Researcher: This site on acetoacetate decarboxylase from a Thorarchaeota archaeon mixes greasy side chains with acidic ones and exposed backbone. How does a minibinder cover the greasy parts while giving the polar groups partners?

The target sequence is MQEVGCSEEREVNSVKEGSSTPLLSPLYPGPPYHYVDAKIFLALFNPPEDSIQGLLPEPLRPSQMPLAGLLFAEQPCKEAGTFMESGMLVQCLFDNPETKEEEVGVYFAYNYVDTDVAQAAGREIWGYPRKRAEITLDLKKDTLVGSTRRDGVTILKATCNLEDDGEWIDSGPNINIKMIPSVTGKGYDLAAITAAYLKYTIKHGRSGEIEVELNNGPQDDFSKVKVESTMIGLYFDCDILVPEGKVVGTIKY

The starting binder is MITVYLRMMTEKWARKIAKLLKRNLLKREEKKSGGKAKFRVTFPIEAFKRKGDDFIYFRFDFEVEEI

In silico complex, binder last:
């Protein structure tokens, strides 16, 4: 317990370095976060050219042939504990204020986790739009199944037959919209576009054909998302570093 | 023409990904025609590396032609 209860430097630094409040009952420490032996399933597909604009808030823009995907992951996070994660990722274009160039990134249009720590930390540090759900990622022989269940509905599901080797496809930083509603109920106290340049150390990669299901729930509407064509499933054993993020823009409202 | 940029570790893998994109582009164009036209998709490829990065940057220029 020396590191937690008696490690005065670490606890003080966590509070001072973007940890949660209140002081004597913190929920999460500040970034960076480290994942060791993560399991990542990406079910990649191509949506129709015109469907992605409805998922991307201004000033994020779709690429010419947008790539999207479902994510299902087992995330053994040193800082937040082990949690399950899922969601839908959409490739986007954003302006990088440091390079003054347009860059490719990955926007989380939907995101789910199964713990309170991961939900709060993701939303409050980086702006990941995390909601609570039941999430599973099961491998039996060579059949991999990811599932997300919320409000009694299996809202996301992907199945992959892992028959080949697979390699990482780098799509740039995670781009999130971090918006903190005003206590008055009008407007936002913070409205930032954030970028987090995750670092992946891939230990092993597999790939295969996929099937994808999207089902609407009471609070999870996928009616504007269409899977025009499936592309490929990717399954990785990896370590992940989620670093301190950067503000790359603001949202005018 | 549709230009796609992807970053991957090997050319072999990049060509596999490009073929999947080509397949999906063909499906899209044939569907738009109601199955009444045939198409050819070619993709010139450029590759380069950047300093301090182990990824290879691939630019695919997909050209769609009705045949």
């Amino acid at each position: 317990m020396q590191e937690v209860g008696c490690s005065e430097e670490r606890e003080v630094n966590s509070v001072k370095e973007g940890s949660s409040t209140p002081l004597l009952s913190p929920l999460y420490p500040g970034p960076p976060y480290h994942y060791v032996d993560a399991k990542i399933f990406l079910a990649l597909f191509n949506p129709p050219e015109d469907s992605i604009q409805g998922l991307l808030p201004e000033p994020l823009r779709p690429s010419q042939m947008p790539l999207a995907g479902l994510l299902f992951a087992e995330q053994p996070c040193k800082e937040a504990g082990t949690f399950m994660e899922s969601g839908m990722l959409v490739q986007c274009l954003f302006d990088n204020p440091e390079t003054k160039e347009e860059e490719v990134g990955v926007y989380f249009a939907y995101n789910y986790v199964d713990t309170d720590v991961a939900q709060a930390a993701g939303r409050e540090i980086w702006g990941y739009p995390r909601k609570r759900a039941e999430i599973t990622l099961d491998l039996k022989k060579d059949t991999l199944v990811g599932s997300t269940r919320r409000d009694g509905v299996t809202i996301l599901k992907a199945t992959c037959n892992l028959e080949d080797d697979g390699e990482w496809i780098d799509s740039g930083p995670n781009i999130n919209i971090k918006m903190i509603p005003s206590v008055t109920g009008k407007g936002y106290d913070l409205a930032a576009i954030t970028a987090a340049y995750l670092k992946y150390t891939i230990k092993h990669g597999r790939s295969g054909e996929i099937e994808v299901e999207l089902n609407n729930g009471p609070q999870d509407d996928f009616s504007k998302v269409k899977v025009e064509s499936t592309m490929i499933g990717l399954y990785f054993d990896c370590d992940i570093l989620v670093p301190e993020g950067k503000v790359v823009g603001t949202i005018k409202y | 023409m549709i230009t796609v940029y992807l970053r991957m570790m090997t050319e072999k893998w990049a060509r596999k990904i490009a073929k999947l994109l080509k397949r999906n582009l063909l499906k899209r164009e044939e569907k738009k025609s109601g199955g009444k036209a045939k198409f050819r998709v070619t993709f010139p490829i450029e590759a380069f590396k950047r300093k301090g990065d182990d990824f290879i940057y691939f630019r695919f220029d997909f050209e769609v032609e009705e045949i």

Modeller: It lays a helix along the site, with a strand and loops alongside. All structures and binding outcomes here are computed, with no affinity measurements behind them.

Researcher: The first step pairs L6I, in the binder's first strand, with L25W, in its helix. What happens?

Modeller: The pair is predicted to bind far worse. Trp25 meets target Met65 as leucine does, while Ile6 loses a marginal contact. Binder Trp13 reaches target Asp165 but loses its hydrogen bond to Glu167, and binder Ile17 leaves target Met231. The bulky indole may shift the helix, though either swap could be responsible.

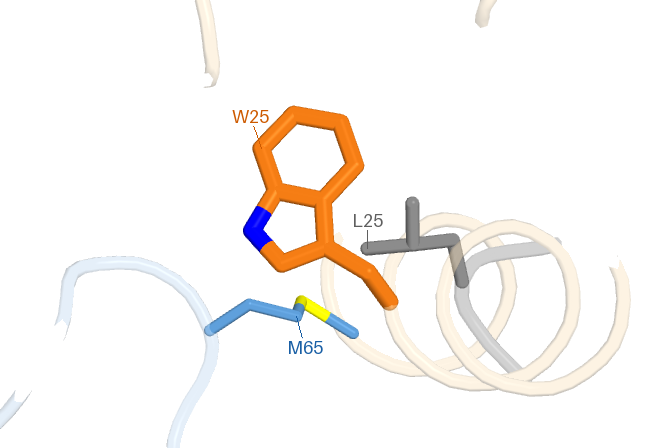
L25W beside target Met65, with the old side chain gray, the new one orange and target residues blue. Throughout, dashed lines are the polar contacts of just the one model drawn; the discussion ignores those that don't recur across predictions.

Researcher: What about L21V, in the helix?

Modeller: It is expected to reduce affinity. Leu21 bridges target Met65 and Met231, whereas valine reaches only Met65, and binder Ile17 also loses Met231. The shorter side chain probably cannot span the methionines.

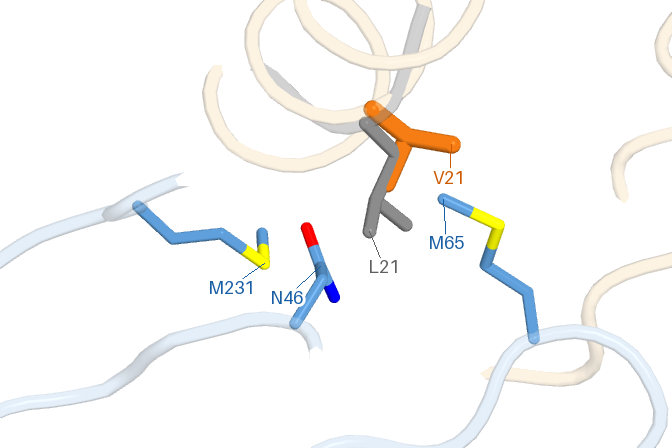
L21V with target Asn46, Met65 and Met231.

Researcher: And L21Q, together with M8L in the first strand?

Modeller: The predicted effect is negative. Leu8 keeps methionine's contact with target Ile169. Gln21 retains Met231 and hydrogen-bonds to target Asn46 but gives up Met65, and binder Thr10 loses its backbone bond to target Glu167. An amide may be a poor trade for hydrophobic contact, but the swaps are not separated.

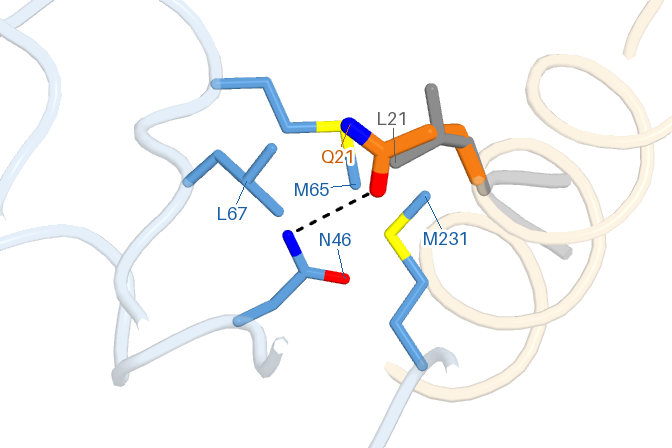
L21Q with target Asn46, Met65, Leu67 and Met231.

Researcher: How does L21Y fare?

Modeller: Predicted binding is about the same. Tyrosine spans the target's Met65 and Met231 and adds Leu67. Losses elsewhere may offset that: binder Thr10's backbone bond to Glu167, Trp13's contact with Ile232 and Ile17's with Met231. The starting design remains the baseline.

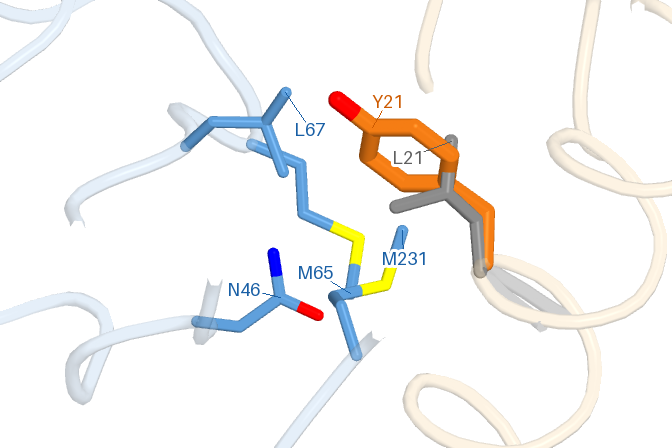
L21Y with target Asn46, Met65, Leu67 and Met231.

Researcher: What does W13E do, near the start of the helix?

Modeller: It is predicted to bind much more weakly. Trp13 lies against target Gly166, Glu167, Ile232 and Leu234 and hydrogen-bonds to the Glu167 backbone. With glutamate, the binder cannot be placed reliably. Trading a broad ring for negative charge beside an acidic loop is the likely cause.

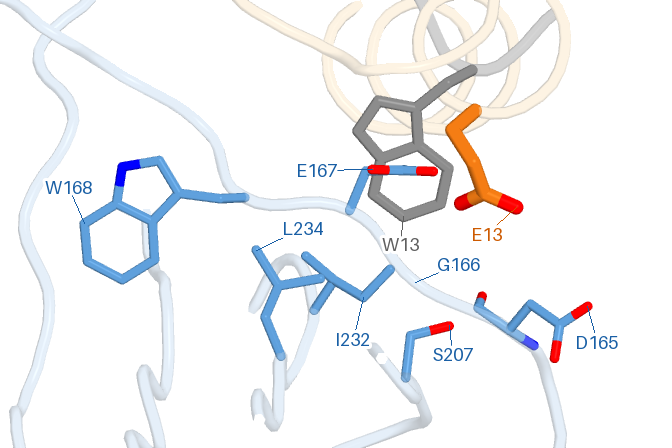
W13E with target residues including Gly166, Glu167, Ile232 and Leu234.

Researcher: And L25D, farther along?

Modeller: That is predicted to diminish binding sharply. Leu25 rests against target Met65, and with aspartate the modelled binding arrangement becomes uncertain. A carboxylate is costly to bury against methionine, and aspartate also favors helices less than leucine does.

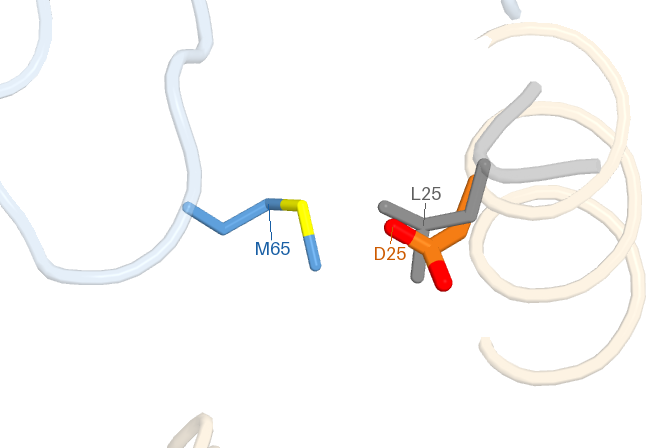
L25D beside target Met65.

Researcher: The next step combines R23H and K27E, both helical. What is the result?

Modeller: Expected affinity is essentially unchanged, and the baseline stays. His23 loses arginine's hydrogen bond to the target's Thr230 backbone, while Glu27 bonds to target Ser229, which lysine only grazes. Binder Trp13 also leaves Ile232. The polar changes may cancel, or neither may matter much.

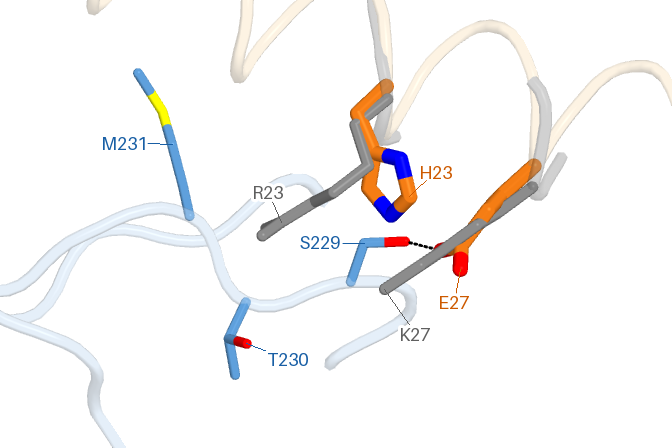
R23H and K27E with target Ser229, Thr230 and Met231.

Researcher: What about T10K, in the loop before the helix, with N24Y in the helix itself?

Modeller: This design is predicted to bind worse. Lys10 keeps the backbone bond to target Glu167 but loses threonine's side-chain bond. Asn24 hydrogen-bonds to target Asn46 and the Thr230 backbone, whereas tyrosine simply leans against Asn46, Met65 and Pro66. Binder Arg23 and Arg28 also lose their bonds to the target backbone. New contacts, including a salt bridge from binder Lys31 to target Glu228, apparently cannot replace that network.

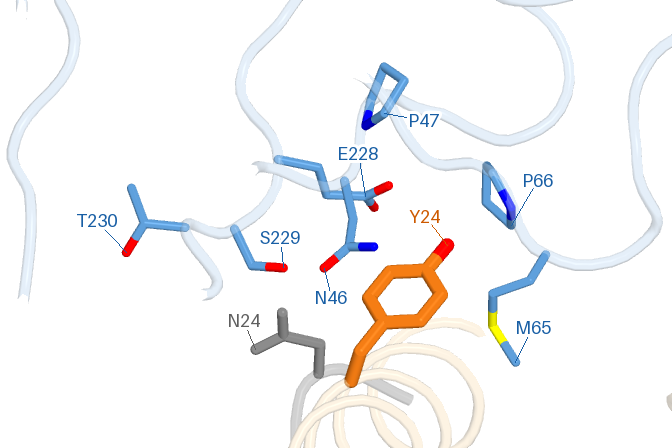
N24Y with target residues including Asn46, Met65, Pro66 and Thr230.

Researcher: How about W13F?

Modeller: It is predicted to bind better, and becomes the baseline. Phenylalanine keeps target Gly166, Glu167 and Ile232, adds Ile169, and gives up Leu234 and the indole hydrogen bond. Binder Met1 gains a backbone bond to target Gln64, while Ile17 leaves Met231. The smaller ring may seat more comfortably, and the indole's bond seems dispensable.

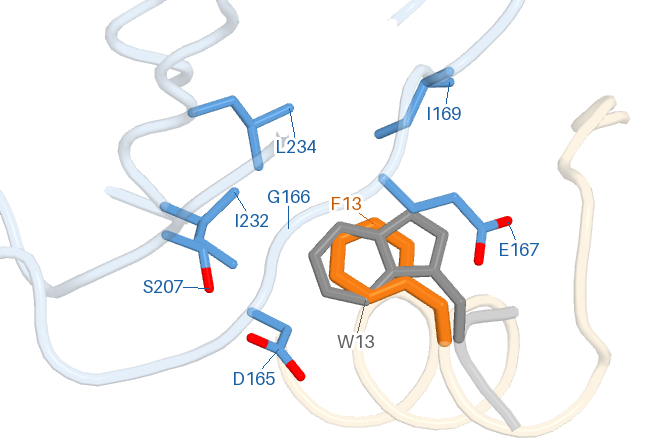
W13F with target residues including Gly166, Glu167, Ile169 and Ile232.

Researcher: On that baseline, what do the helix swaps L21V and R28Y do?

Modeller: They are expected to reduce affinity. Val21 again misses target Met231, though binder Ile17 regains it. Arg28 forms a salt bridge with target Glu228, touches Glu49 and bonds to the Pro47 backbone; tyrosine holds none of these. Binder Lys31 picks up Glu228, but Lys32 loses Glu49. Removing positive charge here plausibly hurts, although L21V alone is already unfavorable in the starting design.

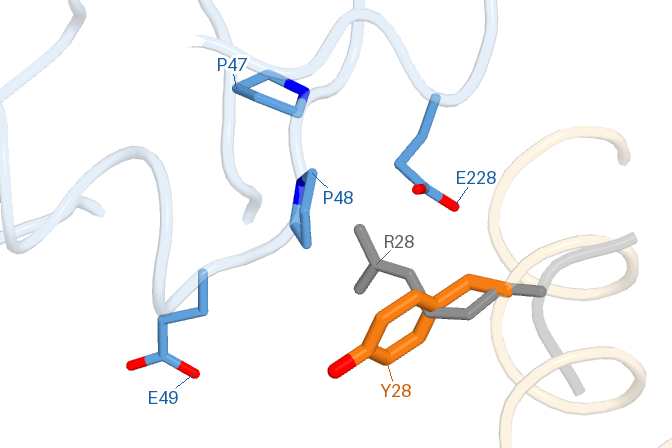
R28Y with target Pro47, Pro48, Glu49 and Glu228.

Researcher: And F55I, in a later binder loop?

Modeller: It is predicted to bind more weakly. Phe55 touches target Trp168 and Asp170, while isoleucine finds no lasting partner. Binder Arg7 and Met9 lose backbone bonds to Asp170 and Glu167, and Met9 replaces Met8 against Ile169. The ring may help hold this stretch against the target's loop.

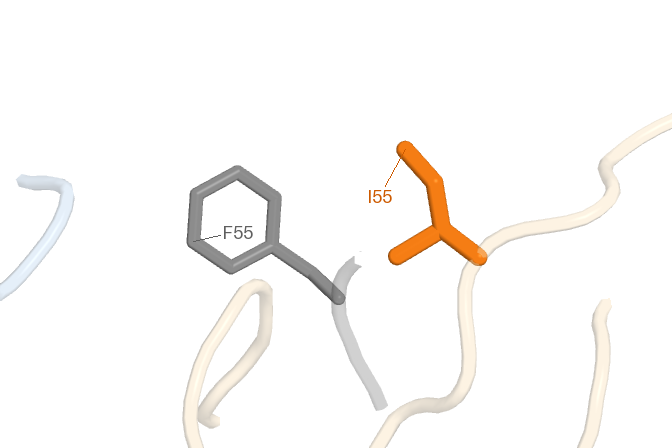
F55I, with the old binder laid onto the new pose and no target residue near enough to draw.

Researcher: What about M1R, at the N-terminus, with F13W?

Modeller: The predicted effect is negative. Arg1 merely brushes target Gln64, losing methionine's backbone bond. Trp13 recovers Leu234 and its bond to Glu167 but lacks phenylalanine's contacts with Ile169 and Ile232. Binder Met9 also loses its Glu167 bond. That fits the earlier preference for phenylalanine, though M1R may contribute.

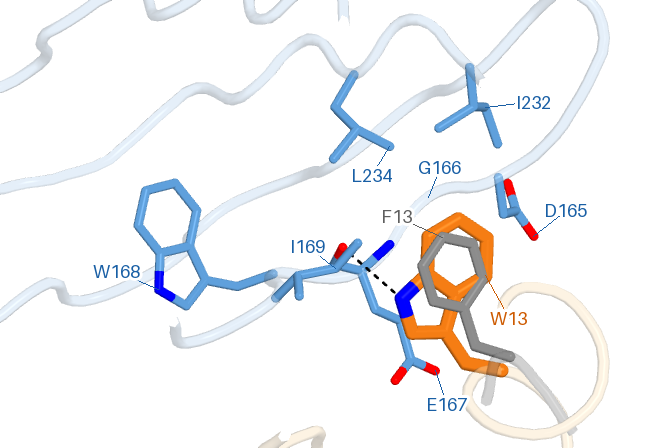
F13W with target residues including Gly166, Glu167, Ile169, Ile232 and Leu234.

Researcher: How does a step with the loop swaps M9K and D53E turn out?

Modeller: It is expected to enhance affinity, so both enter the baseline. Lys9 keeps the backbone bond to target Glu167 and now also lies against that residue. Position 53 has no steady contact before or after. Binder Phe13 trades Ile169 for Leu234, and Phe55 leaves Trp168. Lysine may suit the acidic loop, but no salt bridge appears, and neither swap can be credited alone.

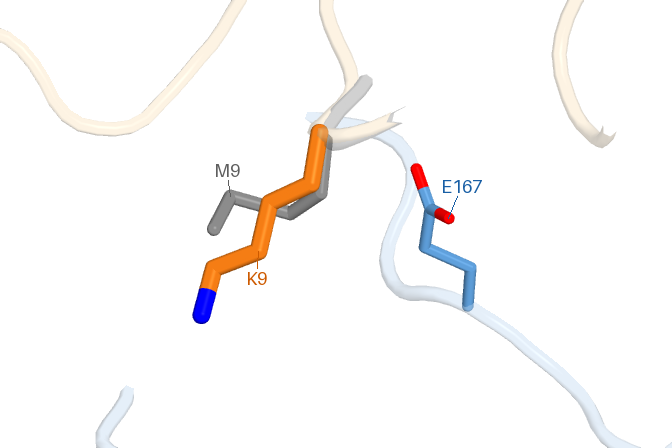
M9K beside target Glu167.

Researcher: What follows from K9R with F13L?

Modeller: They are predicted to bind far worse. Arg9 preserves lysine's contacts and adds target Ile202. Leu13 keeps Glu167 but loses phenylalanine's hold on Gly166 and Leu234. The missing flat ring is the likelier explanation, although K9R is not isolated.

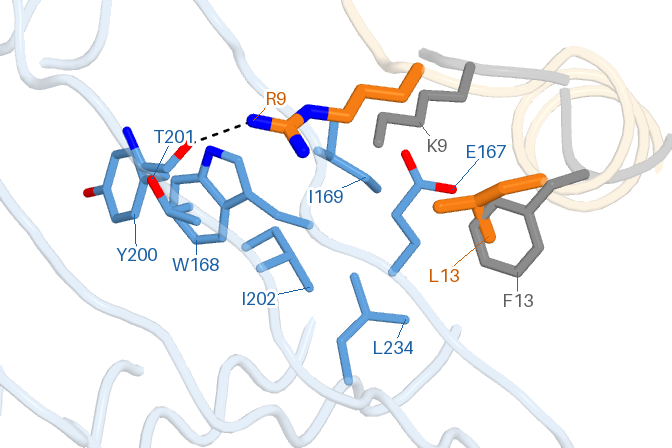
F13L and K9R with target residues including Glu167, Ile202 and Leu234.

Researcher: And K31I in the helix, with I67L at the C-terminus?

Modeller: The pair is predicted to diminish binding. Ile31 touches target Glu228, where the baseline's lysine has no steady contact, and position 67 stays unengaged. Binder Arg28 loses Pro47 and Glu49, while Phe13 trades Leu234 for Ile169 and Ile232. A greasy group may suit this acidic patch poorly, but the contacts do not settle the cause.

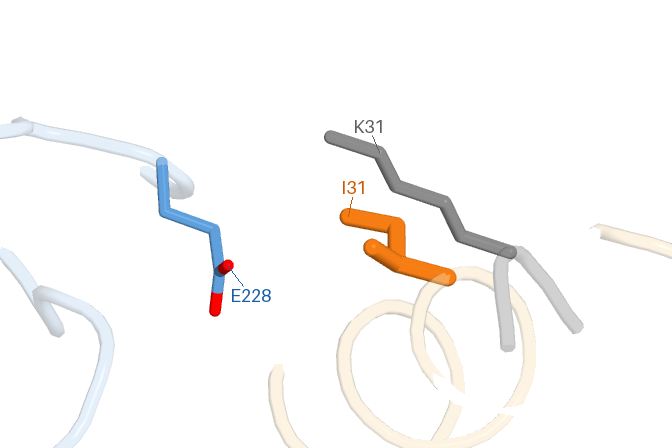
K31I beside target Glu228.

Researcher: Which design comes out best overall?

Modeller: The one carrying M9K, W13F and D53E. It has a confidently modelled interface and is predicted to bind more tightly than the start.

Its sequence is MITVYLRMKTEKFARKIAKLLKRNLLKREEKKSGGKAKFRVTFPIEAFKRKGEDFIYFRFDFEVEEI

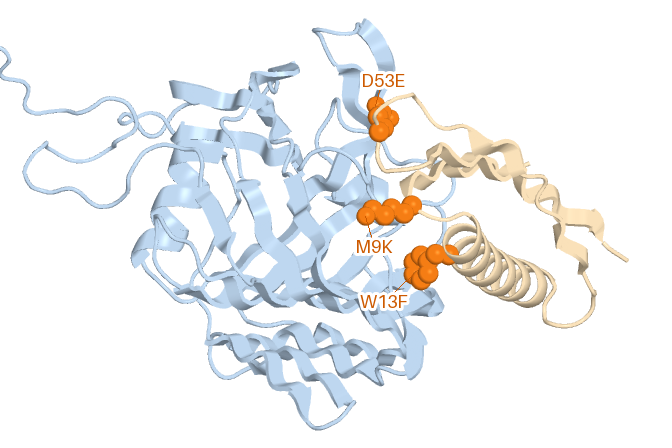
The final complex, with the target pale blue, the binder pale orange and side chains that differ from the start as orange spheres.

Researcher: So what does this target want from a binder?

Modeller: The predictions favor an aromatic ring at binder position 13, preferably phenylalanine, against target Gly166, Glu167 and Leu234. Binder Ile17, Leu20, Leu21 and Leu25 cover the hydrophobic surface of Ile169, Ile232, Met231 and Met65. Position 21 needs reach, which leucine or tyrosine supplies, and position 55 prefers phenylalanine to isoleucine.

Around that core, the favored design hydrogen-bonds through binder Arg7, Lys9 and Thr10 to target Asp170 and Glu167, and through Asn24 to Asn46 and Thr230. Binder Lys16, Arg28 and Lys32 pair with target Asp164, Glu228 and Glu49. The predictions argue against acidic side chains at 13 or 25 and valine at 21. Less certainly, since these come from paired swaps, they disfavor leucine at 13, large rings at 24 or 25, and losing Arg28.